# Minibinder design review: Haematobacter LPS-assembly lipoprotein

The target was the LPS-assembly lipoprotein from Haematobacter.

Target sequence: MWSPDRRSFLLAALVPLAGCGFAPAYGTNGRANALRGAVRVDDPTDPETYAFLARVEEVLGSPEAPRYALSYRIRTKEWGVSISRDDLTSRYQLFGEVAYSVKDLSTGKQVHSGTGSNFVGYSGLGSAVSSRAAKVDGEKRLMRQLADQVTEQLIATYGSWKA

Starting binder: DDDDKDAKIFEAFDKLFDKFFDEFIEQMEELQKKKKDDDDDDGGDDIQEYFKKFSKKRQKAFEKVFKEYEEEQDKKDKQ

Predicted structure:
């Protein structure tokens, strides 16, 4: 069981409580702690969205009493990369992009939106089984990267859209 | 009405994804050809630099769409 919230409060105490727009310097760990358990992610519909949700919950915790709902749309595309002069496709790239919006559940209003994008490579060489496994692994890695970007954006911007 | 907001934002996202993806693939393939022809491992830095610029361009495009959508909703809310 992971329980890091007590250490996060120590970093939040480094900045004076002036109550104006000084969020960025002291706020990262405090914002992460404030968002822990507070974000409900829309239900996944396939293995990729399940991997995305799983990573968001690893970073922000499972929602116990959610204040916010996170809606999202993920698009991916892949293409072959020619690496040798033998015209063998030895690698593939997988590009992904996520658009998301955050709704404050107490007001029902959207309070933030944004996007993230990344790409990963995976091997196209080997047997059909090993190539499919490499693709599945690449898809999971990409979803985790997109989730990391979304959660980082939520933490970085929370001071601007919290009540 | 707020359910329609998410649908419209994600519809705009789909259009932007489709519009810019062909450009992204074409540029990535071109950079990867240069790396192959040069037999030089430094081509990875060029790809990462392009991706950073592409990602910033994408974020700006989406921010513009979201801002325009918010302005349209504010006008409708005042009617």
């Amino acid at each position: 069981m992971w329980s890091p919230d007590r250490r996060s409060f120590l970093l939040a105490a480094l900045v004076p409580l002036a109550g104006c727009g000084f969020a960025p310097a002291y706020g990262t760990n405090g914002r992460a702690n404030a968002l822990r358990g507070a974000v409900r992610v829309d239900d996944p519909t396939d293995p990729e969205t399940y991997a995305f949700l799983a990573r968001v919950e690893e970073v922000l915790g499972s929602p116990e009493a959610p204040r916010y709902a996170l809606s999202y749309r993920i698009r991916t595309k892949e293409w072959g990369v020619s690496i040798s002069r033998d015209d063998l496709t030895s690698r593939y790239q997988l590009f992904g992009e996520v658009a998301y919006s955050v709704k404050d559940l107490s007001t029902g209003k959207q309070v933030h939106s944004g996007t993230g994008s990344n790409f990963v490579g995976y091997s196209g060489l080997g047997s059909a089984v090993s190539s499919r496994a490499a693709k599945v692994d690449g898809e999971k890695r990409l979803m985790r990267q997109l989730a990391d970007q979304v959660t980082e954006q939520l933490i970085a911007t929370y001071g601007s859209w919290k009540a | 009405d707020d359910d329609d907001k998410d649908a419209k934002i994600f519809e705009a996202f789909d259009k932007l994804f489709d519009k810019f993806f062909d450009e992204f693939i074409e540029q990535m393939e071109e950079l990867q050809k240069k790396k192959k022809d040069d037999d030089d491992d430094d081509g990875g830095d060029d790809i990462q630099e392009y991706f950073k610029k592409f990602s910033k361009k994408r974020q700006k495009a989406f921010e513009k769409v979201f801002k325009e959508y918010e302005e349209e909703q504010d006008k409708k809310d005042k009617q």

All structures and binding outcomes here were computed predictions, and none was measured experimentally.

## The helices along the target's strands

The first design applied Phe17Ile/Ile25Val to the starting binder, the initial template. In helix 1, Phe17 lay against target Arg75, Thr76, Lys77, Phe95 and Glu97, and Ile25 against target Trp79. Versus the template, the variant was predicted to bind far more weakly. The binder shifted, bringing Ile17 to target Arg73, Arg75, Glu97 and Ala99, and Val25 to Lys77. The smaller side chains probably could not hold the helix in register.

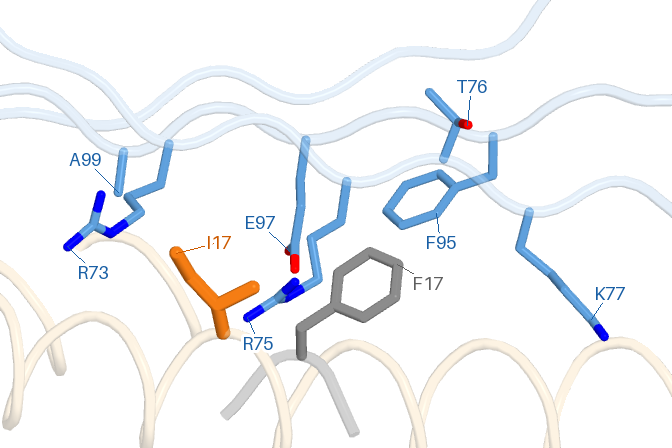
Phe17Ile, with the old side chain gray, the new one orange and target residues, including Arg75, Phe95 and Glu97, blue. These views use one predicted model apiece and draw its polar contacts as dashes; the text goes by what most predictions agree on, which may be fewer bonds.

In Ile9His/Lys36Asn/Arg58Tyr, the replaced residues had respectively grazed target Gln110, touched Ile83 and formed a salt bridge with Glu97. Compared with the template, these edits produced looser predicted binding. Binder His9 and Asn36 had no lasting contacts, while Tyr58 rested against target Glu97. Several small losses may have added up.

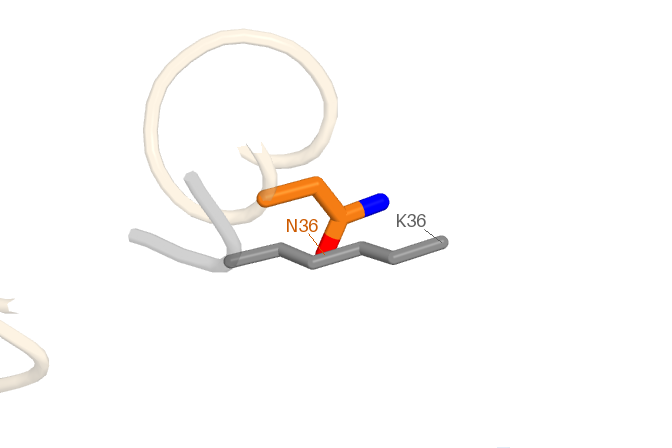
Lys36Asn, with the old binder overlaid on the new pose and no target residue near enough to draw.

Gln59Phe replaced a helix 2 residue that brushed target Thr115 and Gln153. Calculations indicated that it disfavored complex formation. Phe59 reached target Leu14, outside the strands, and binder Ile47 gained target Phe119. These added contacts did not explain the decline.

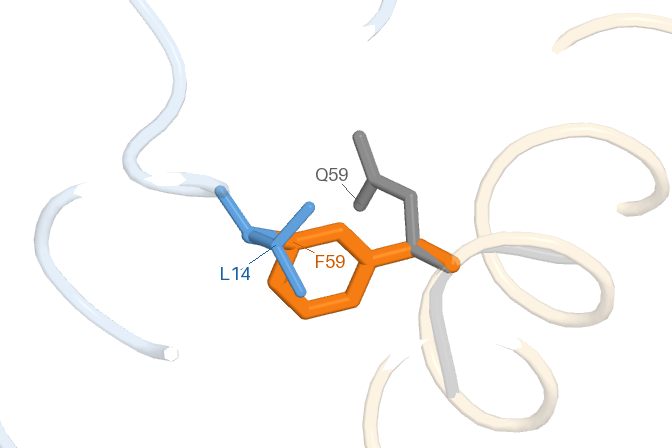
Gln59Phe beside target Leu14, with the old binder overlaid on the new pose.

Asp3Gln/Phe17Asp/Phe54Met changed Phe17 along with Asp3, which paired with target Lys103, and Phe54, which touched target Phe95. This variant was modelled as a weaker binder than the template. Gln3 and Met54 made no stable contact. Asp17 formed a salt bridge with target Arg75 but sat near Glu97, so repulsion and lost ring packing may have outweighed the new pairing.

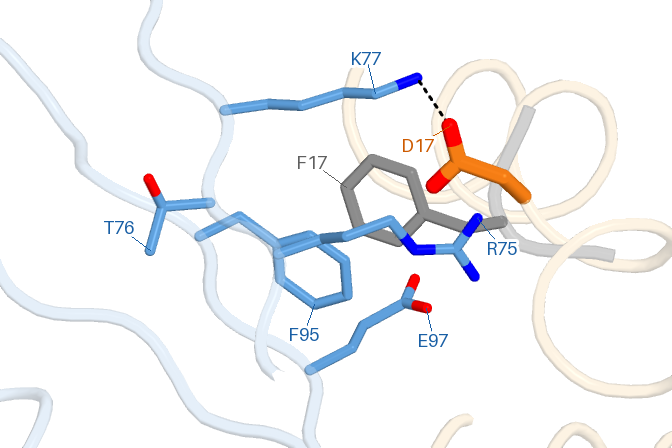
Phe17Asp among target Arg75, Thr76, Lys77, Phe95 and Glu97.

Before Phe13Lys/Lys36Gln, binder Phe13 covered target Arg73, Arg75, Glu97, Val98 and Ala99, and Lys36 touched target Ile83. The pair gave looser computed binding than the template. The pose moved, Lys13 hydrogen-bonded to target Ser101, and Gln36 found no steady partner. A flexible cation was probably a poor substitute for a ring beside two arginines.

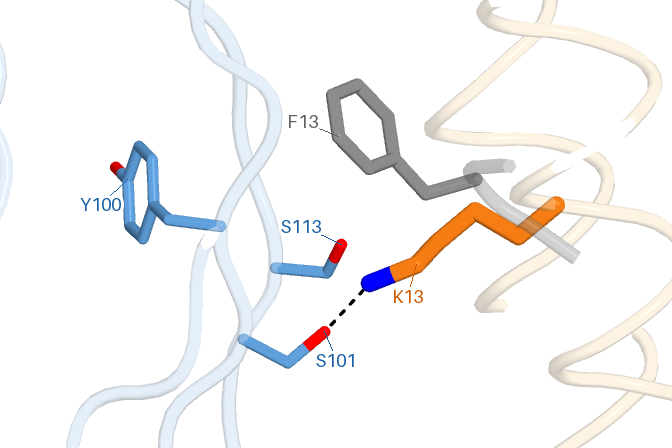
Phe13Lys with target Tyr100, Ser101 and Ser113, the old binder overlaid on the new pose.

## The binder's aromatic face and its polar rim

Phe24Tyr/Phe51Tyr added hydroxyls to two rings: Phe24 touched target Trp79 and Phe95, and Phe51 touched target Phe95, Ser117, Asn118 and Phe119. The calculations showed less favorable complex formation. Tyr24 traded its packing for a hydrogen bond to target Gln93, and Tyr51 bonded to the target backbone at Ser117 and Asn118. These bonds may not have repaid the cost of removing water from the hydroxyls.

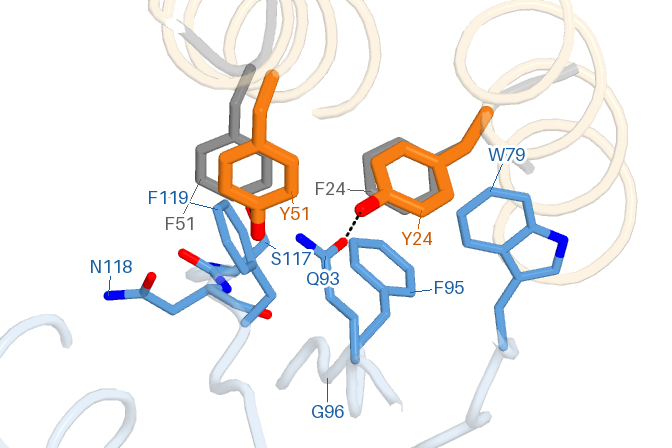
Phe24Tyr/Phe51Tyr near target Trp79, Gln93, Phe95, Ser117 and Phe119.

Phe51Ala/Phe62Tyr altered the same Phe51 together with Phe62, which rested on target Thr115. Against the template, predicted binding was far weaker. The binder could not be placed reliably, so its new contacts were unknown. Losing the Phe51 ring was a plausible cause, though the edits were not separated.

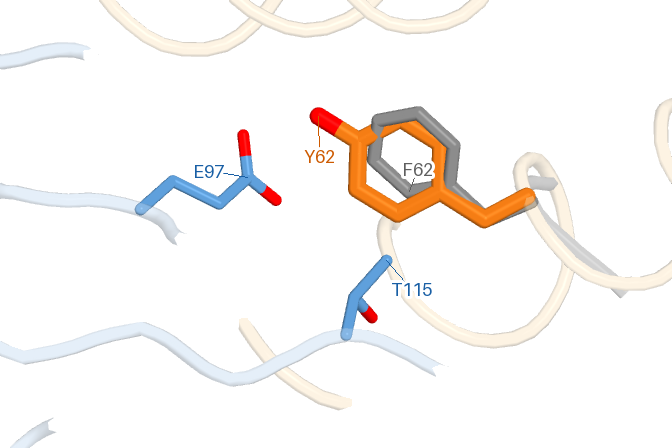
Phe62Tyr near target Glu97 and Thr115, with the variant overlaid on the template's pose.

Phe10Ala/Phe13His replaced Phe13 and its neighbor a turn away, Phe10, which spanned target Ser71, Tyr72, Arg73, Ala99 and Tyr100. The edits produced much looser modelled binding than the template. Ala10 lost its hold, and His13 kept only target Ala99, suggesting that the two large rings had jointly anchored this end of helix 1.

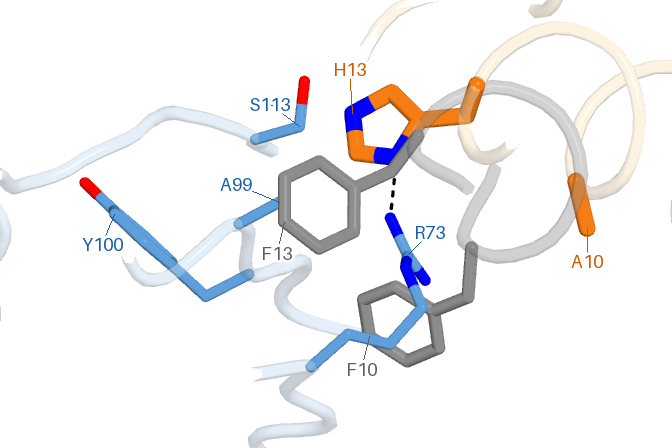
Phe10Ala/Phe13His near target Arg73, Ala99 and Tyr100, with the old binder overlaid on the new pose.

Phe21Trp/Phe51Leu enlarged a residue lying on target Lys77 and Phe95 and shrank the one beside target Phe119. The computation indicated that this disfavored the complex. Trp21 met target Lys77 and Trp79, while Leu51 met target Trp79 and Phe119. Neither still covered target Phe95, which may have been the cost.

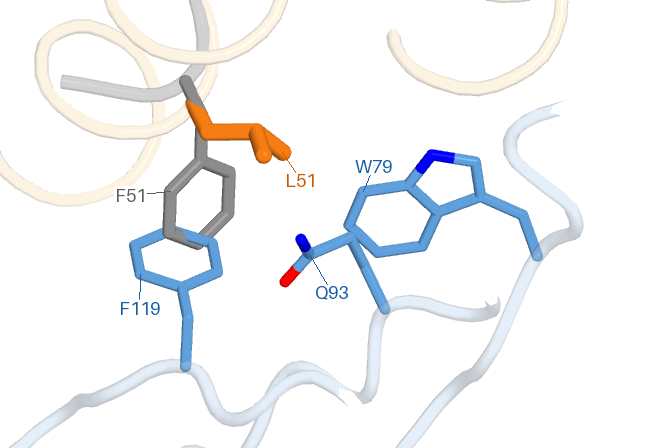
Phe51Leu with target Trp79, Gln93 and Phe119, the old binder overlaid on the new pose.

Asp6Leu/Asp14Asn neutralized two acids: Asp6 hydrogen-bonded to target Ser71 and Ser101, and Asp14 formed salt bridges with target Arg73 and Arg75. The variant was expected to bind more weakly than the template, still the starting binder. In a shifted pose, Leu6 had no persistent contact and Asn14 made a backbone hydrogen bond with target Arg73. The acids probably helped align the helix.

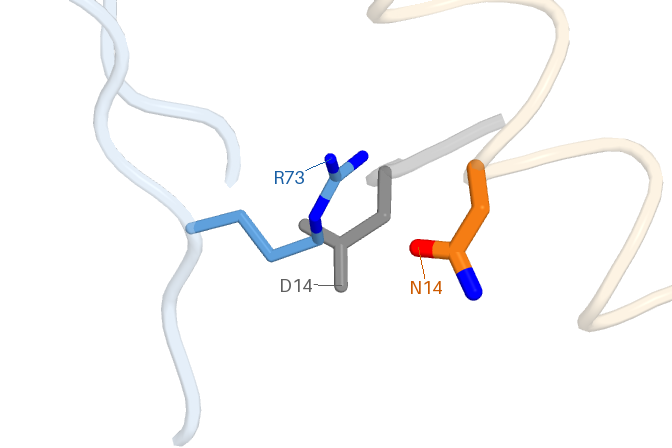
Asp14Asn beside target Arg73, with the old binder overlaid on the new pose.

Phe21Leu changed only the ring on target Lys77 and Phe95. Compared with the template, it produced tighter predicted binding, and it was carried forward. Leu21 retained both contacts, while binder Ile25 gained target Lys77 and binder Ile47 gained target Phe119. A smaller hydrophobic residue may have let the surrounding side chains settle closer.

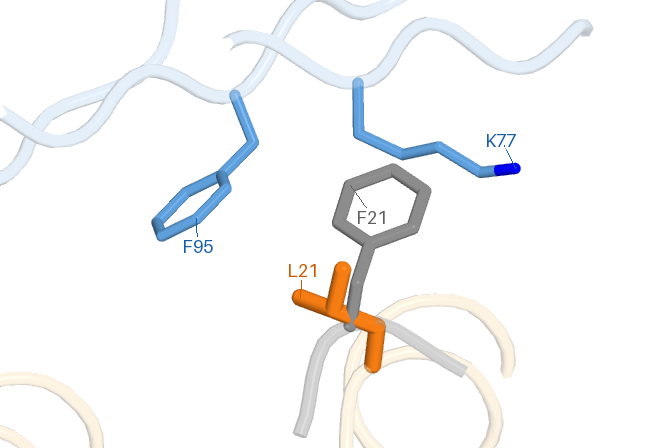
Phe21Leu beside target Lys77 and Phe95.

## The flanks at target Gln110 and Trp79

Lys5Phe/Gly43Tyr replaced Lys5, which lay on target Gln110, and Gly43, which had no consistent partner. Calculations indicated that the pair favored complex formation, and both edits joined the template. Phe5 stayed on target Gln110, Tyr43 made no steady contact, and binder Asp3 lost its salt bridge to target Lys103. The contacts left the gain unexplained.

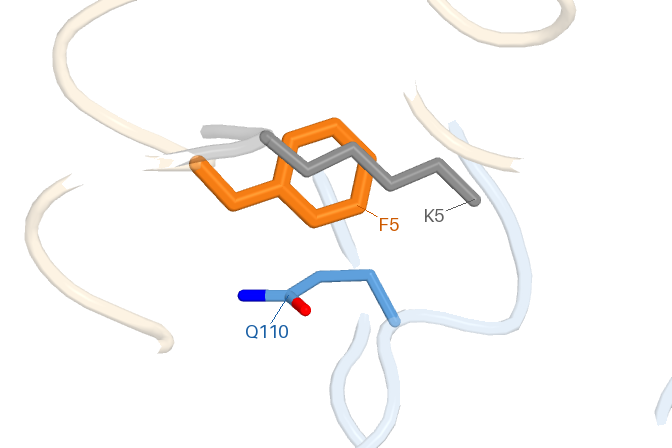
Lys5Phe beside target Gln110.

Before Met28Tyr/Phe62Leu, binder Met28 touched target Trp79 and Phe119, and Phe62 now covered target Ala99, Gly114 and Thr115. Versus the template, the variant's computed binding was weaker. Tyr28 reached target Trp79, Val81 and Gln93, while Leu62 kept only target Thr115. Extra bulk at 28 or reduced coverage at 62 could have been responsible.

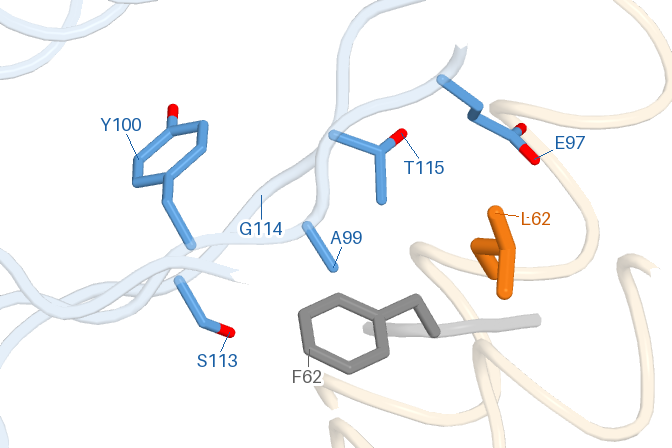
Phe62Leu near target Ala99, Gly114 and Thr115.

Ile25Glu/Glu70Gln changed Ile25, lying on target Lys77 and Trp79, and Glu70, which skimmed target Gln110. The edits gave roughly equivalent predicted binding, and the template was kept. Glu25 only grazed the old partners, but Gln70 hydrogen-bonded to the backbone of target Gln110 and binder Asp42 paired with target Arg91. New polar contacts may have offset lost packing.

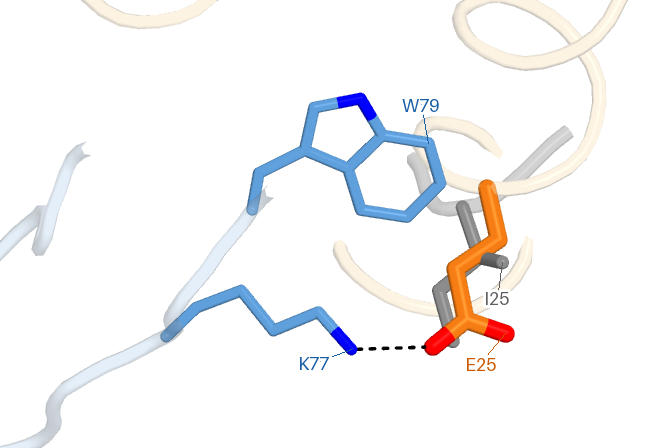
Ile25Glu near target Lys77 and Trp79, with the old binder overlaid on the new pose.

Met28Phe/Phe51Tyr changed two residues that shared target Phe119 and also touched target Trp79 and Phe95, respectively. In the calculations, this disfavored complex formation. Phe28 lay on target Trp79 and Val81, and Tyr51 hydrogen-bonded to target Ser117 but lost Asn118. As in earlier designs, a ring at 28 or a hydroxyl at 51 may have fitted poorly, though neither was tested alone.

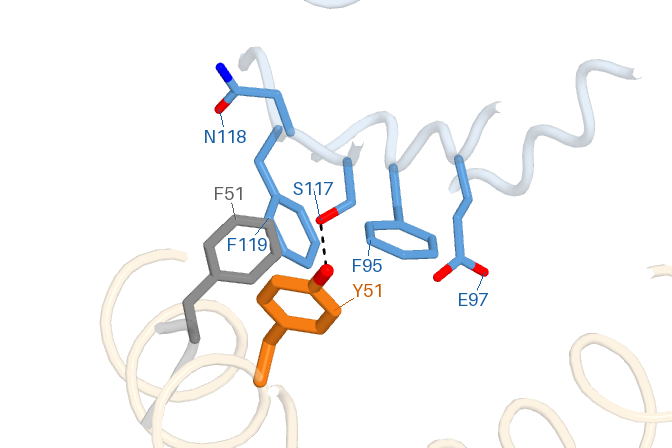
Phe51Tyr among target Phe95, Glu97, Ser117, Asn118 and Phe119.

## The charged patch at target Arg75 and Glu97

Asp18Val/Gln59Ile replaced an acid paired with target Arg75 and the glutamine that brushed target Thr115 and Gln153. The variant was predicted to bind far more weakly than the template. The binder shifted, Val18 held no contact, and Ile59 scarcely reached target Thr115. The lost salt bridge probably mattered, and two beta-branched residues may also have destabilized the helices.

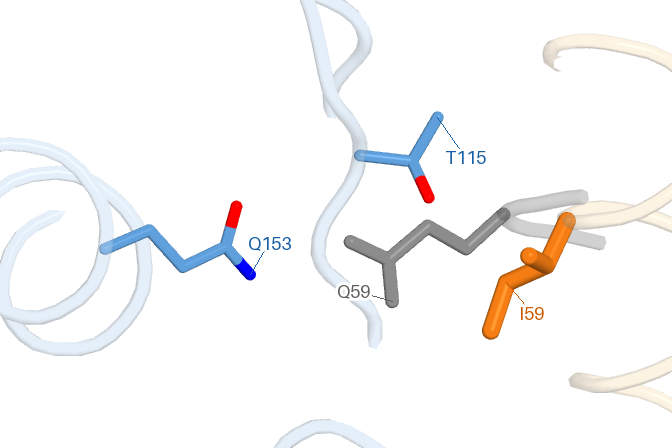
Gln59Ile near target Thr115 and Gln153.

Phe13Tyr/Met28Leu/Arg58Asn changed the ring over target Arg73, Arg75, Glu97, Val98 and Ala99, the methionine on target Trp79 and Phe119, and the arginine paired with target Glu97. Together the edits produced tighter modelled binding than the template and were kept. Tyr13 and Asn58 both hydrogen-bonded to target Glu97, with Tyr13 still against target Arg73 and Ala99, and Leu28 met target Trp79 and Phe95. Hydrogen bonds to the acid and compact packing at 28 may both have helped, but no single edit could be credited.

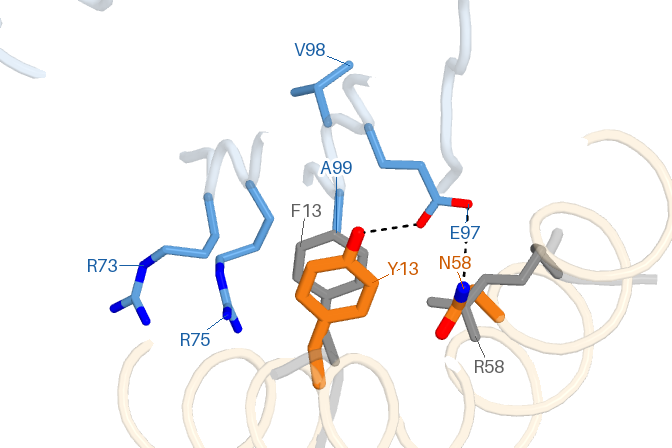
Phe13Tyr/Arg58Asn among target Arg73, Arg75, Glu97, Val98 and Ala99.

## The interface as a whole

The best design carried Lys5Phe/Phe13Tyr/Phe21Leu/Met28Leu/Gly43Tyr/Arg58Asn. It was predicted to bind far better than the starting binder, with a confidently modelled interface.

Final binder: DDDDFDAKIFEAYDKLFDKFLDEFIEQLEELQKKKKDDDDDDYGDDIQEYFKKFSKKNQKAFEKVFKEYEEEQDKKDKQ

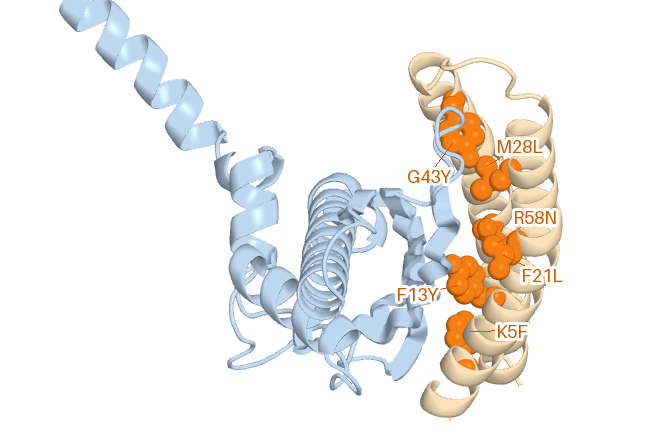
The final complex, with the target pale blue, the binder pale orange and side chains that differ from the start as orange spheres.

The predictions favored two helices laying large rings across the target's strands: phenylalanine at binder positions 10, 17, 51 and 62, and phenylalanine or tyrosine at 13. Around target Lys77, Trp79 and Phe95, they favored leucine at binder positions 21 and 28. Only Phe21Leu was shown to help on its own, so the other preferences were inferred from combined edits.

The favored polar contacts were binder Asp6 with target Ser71 and Ser101, Asp14 and Asp18 with the target's Arg73 and Arg75 patch, and hydrogen-bond donors at binder 13 and 58 with target Glu97. Salt bridges from binder positions 3 and 58 appeared dispensable.

The predictions disfavored designs that shrank or charged the anchoring rings, removed the aligning acids, or placed tyrosine at binder 51, tryptophan at 21, an aromatic ring at 28 or a large hydrophobic residue at 59.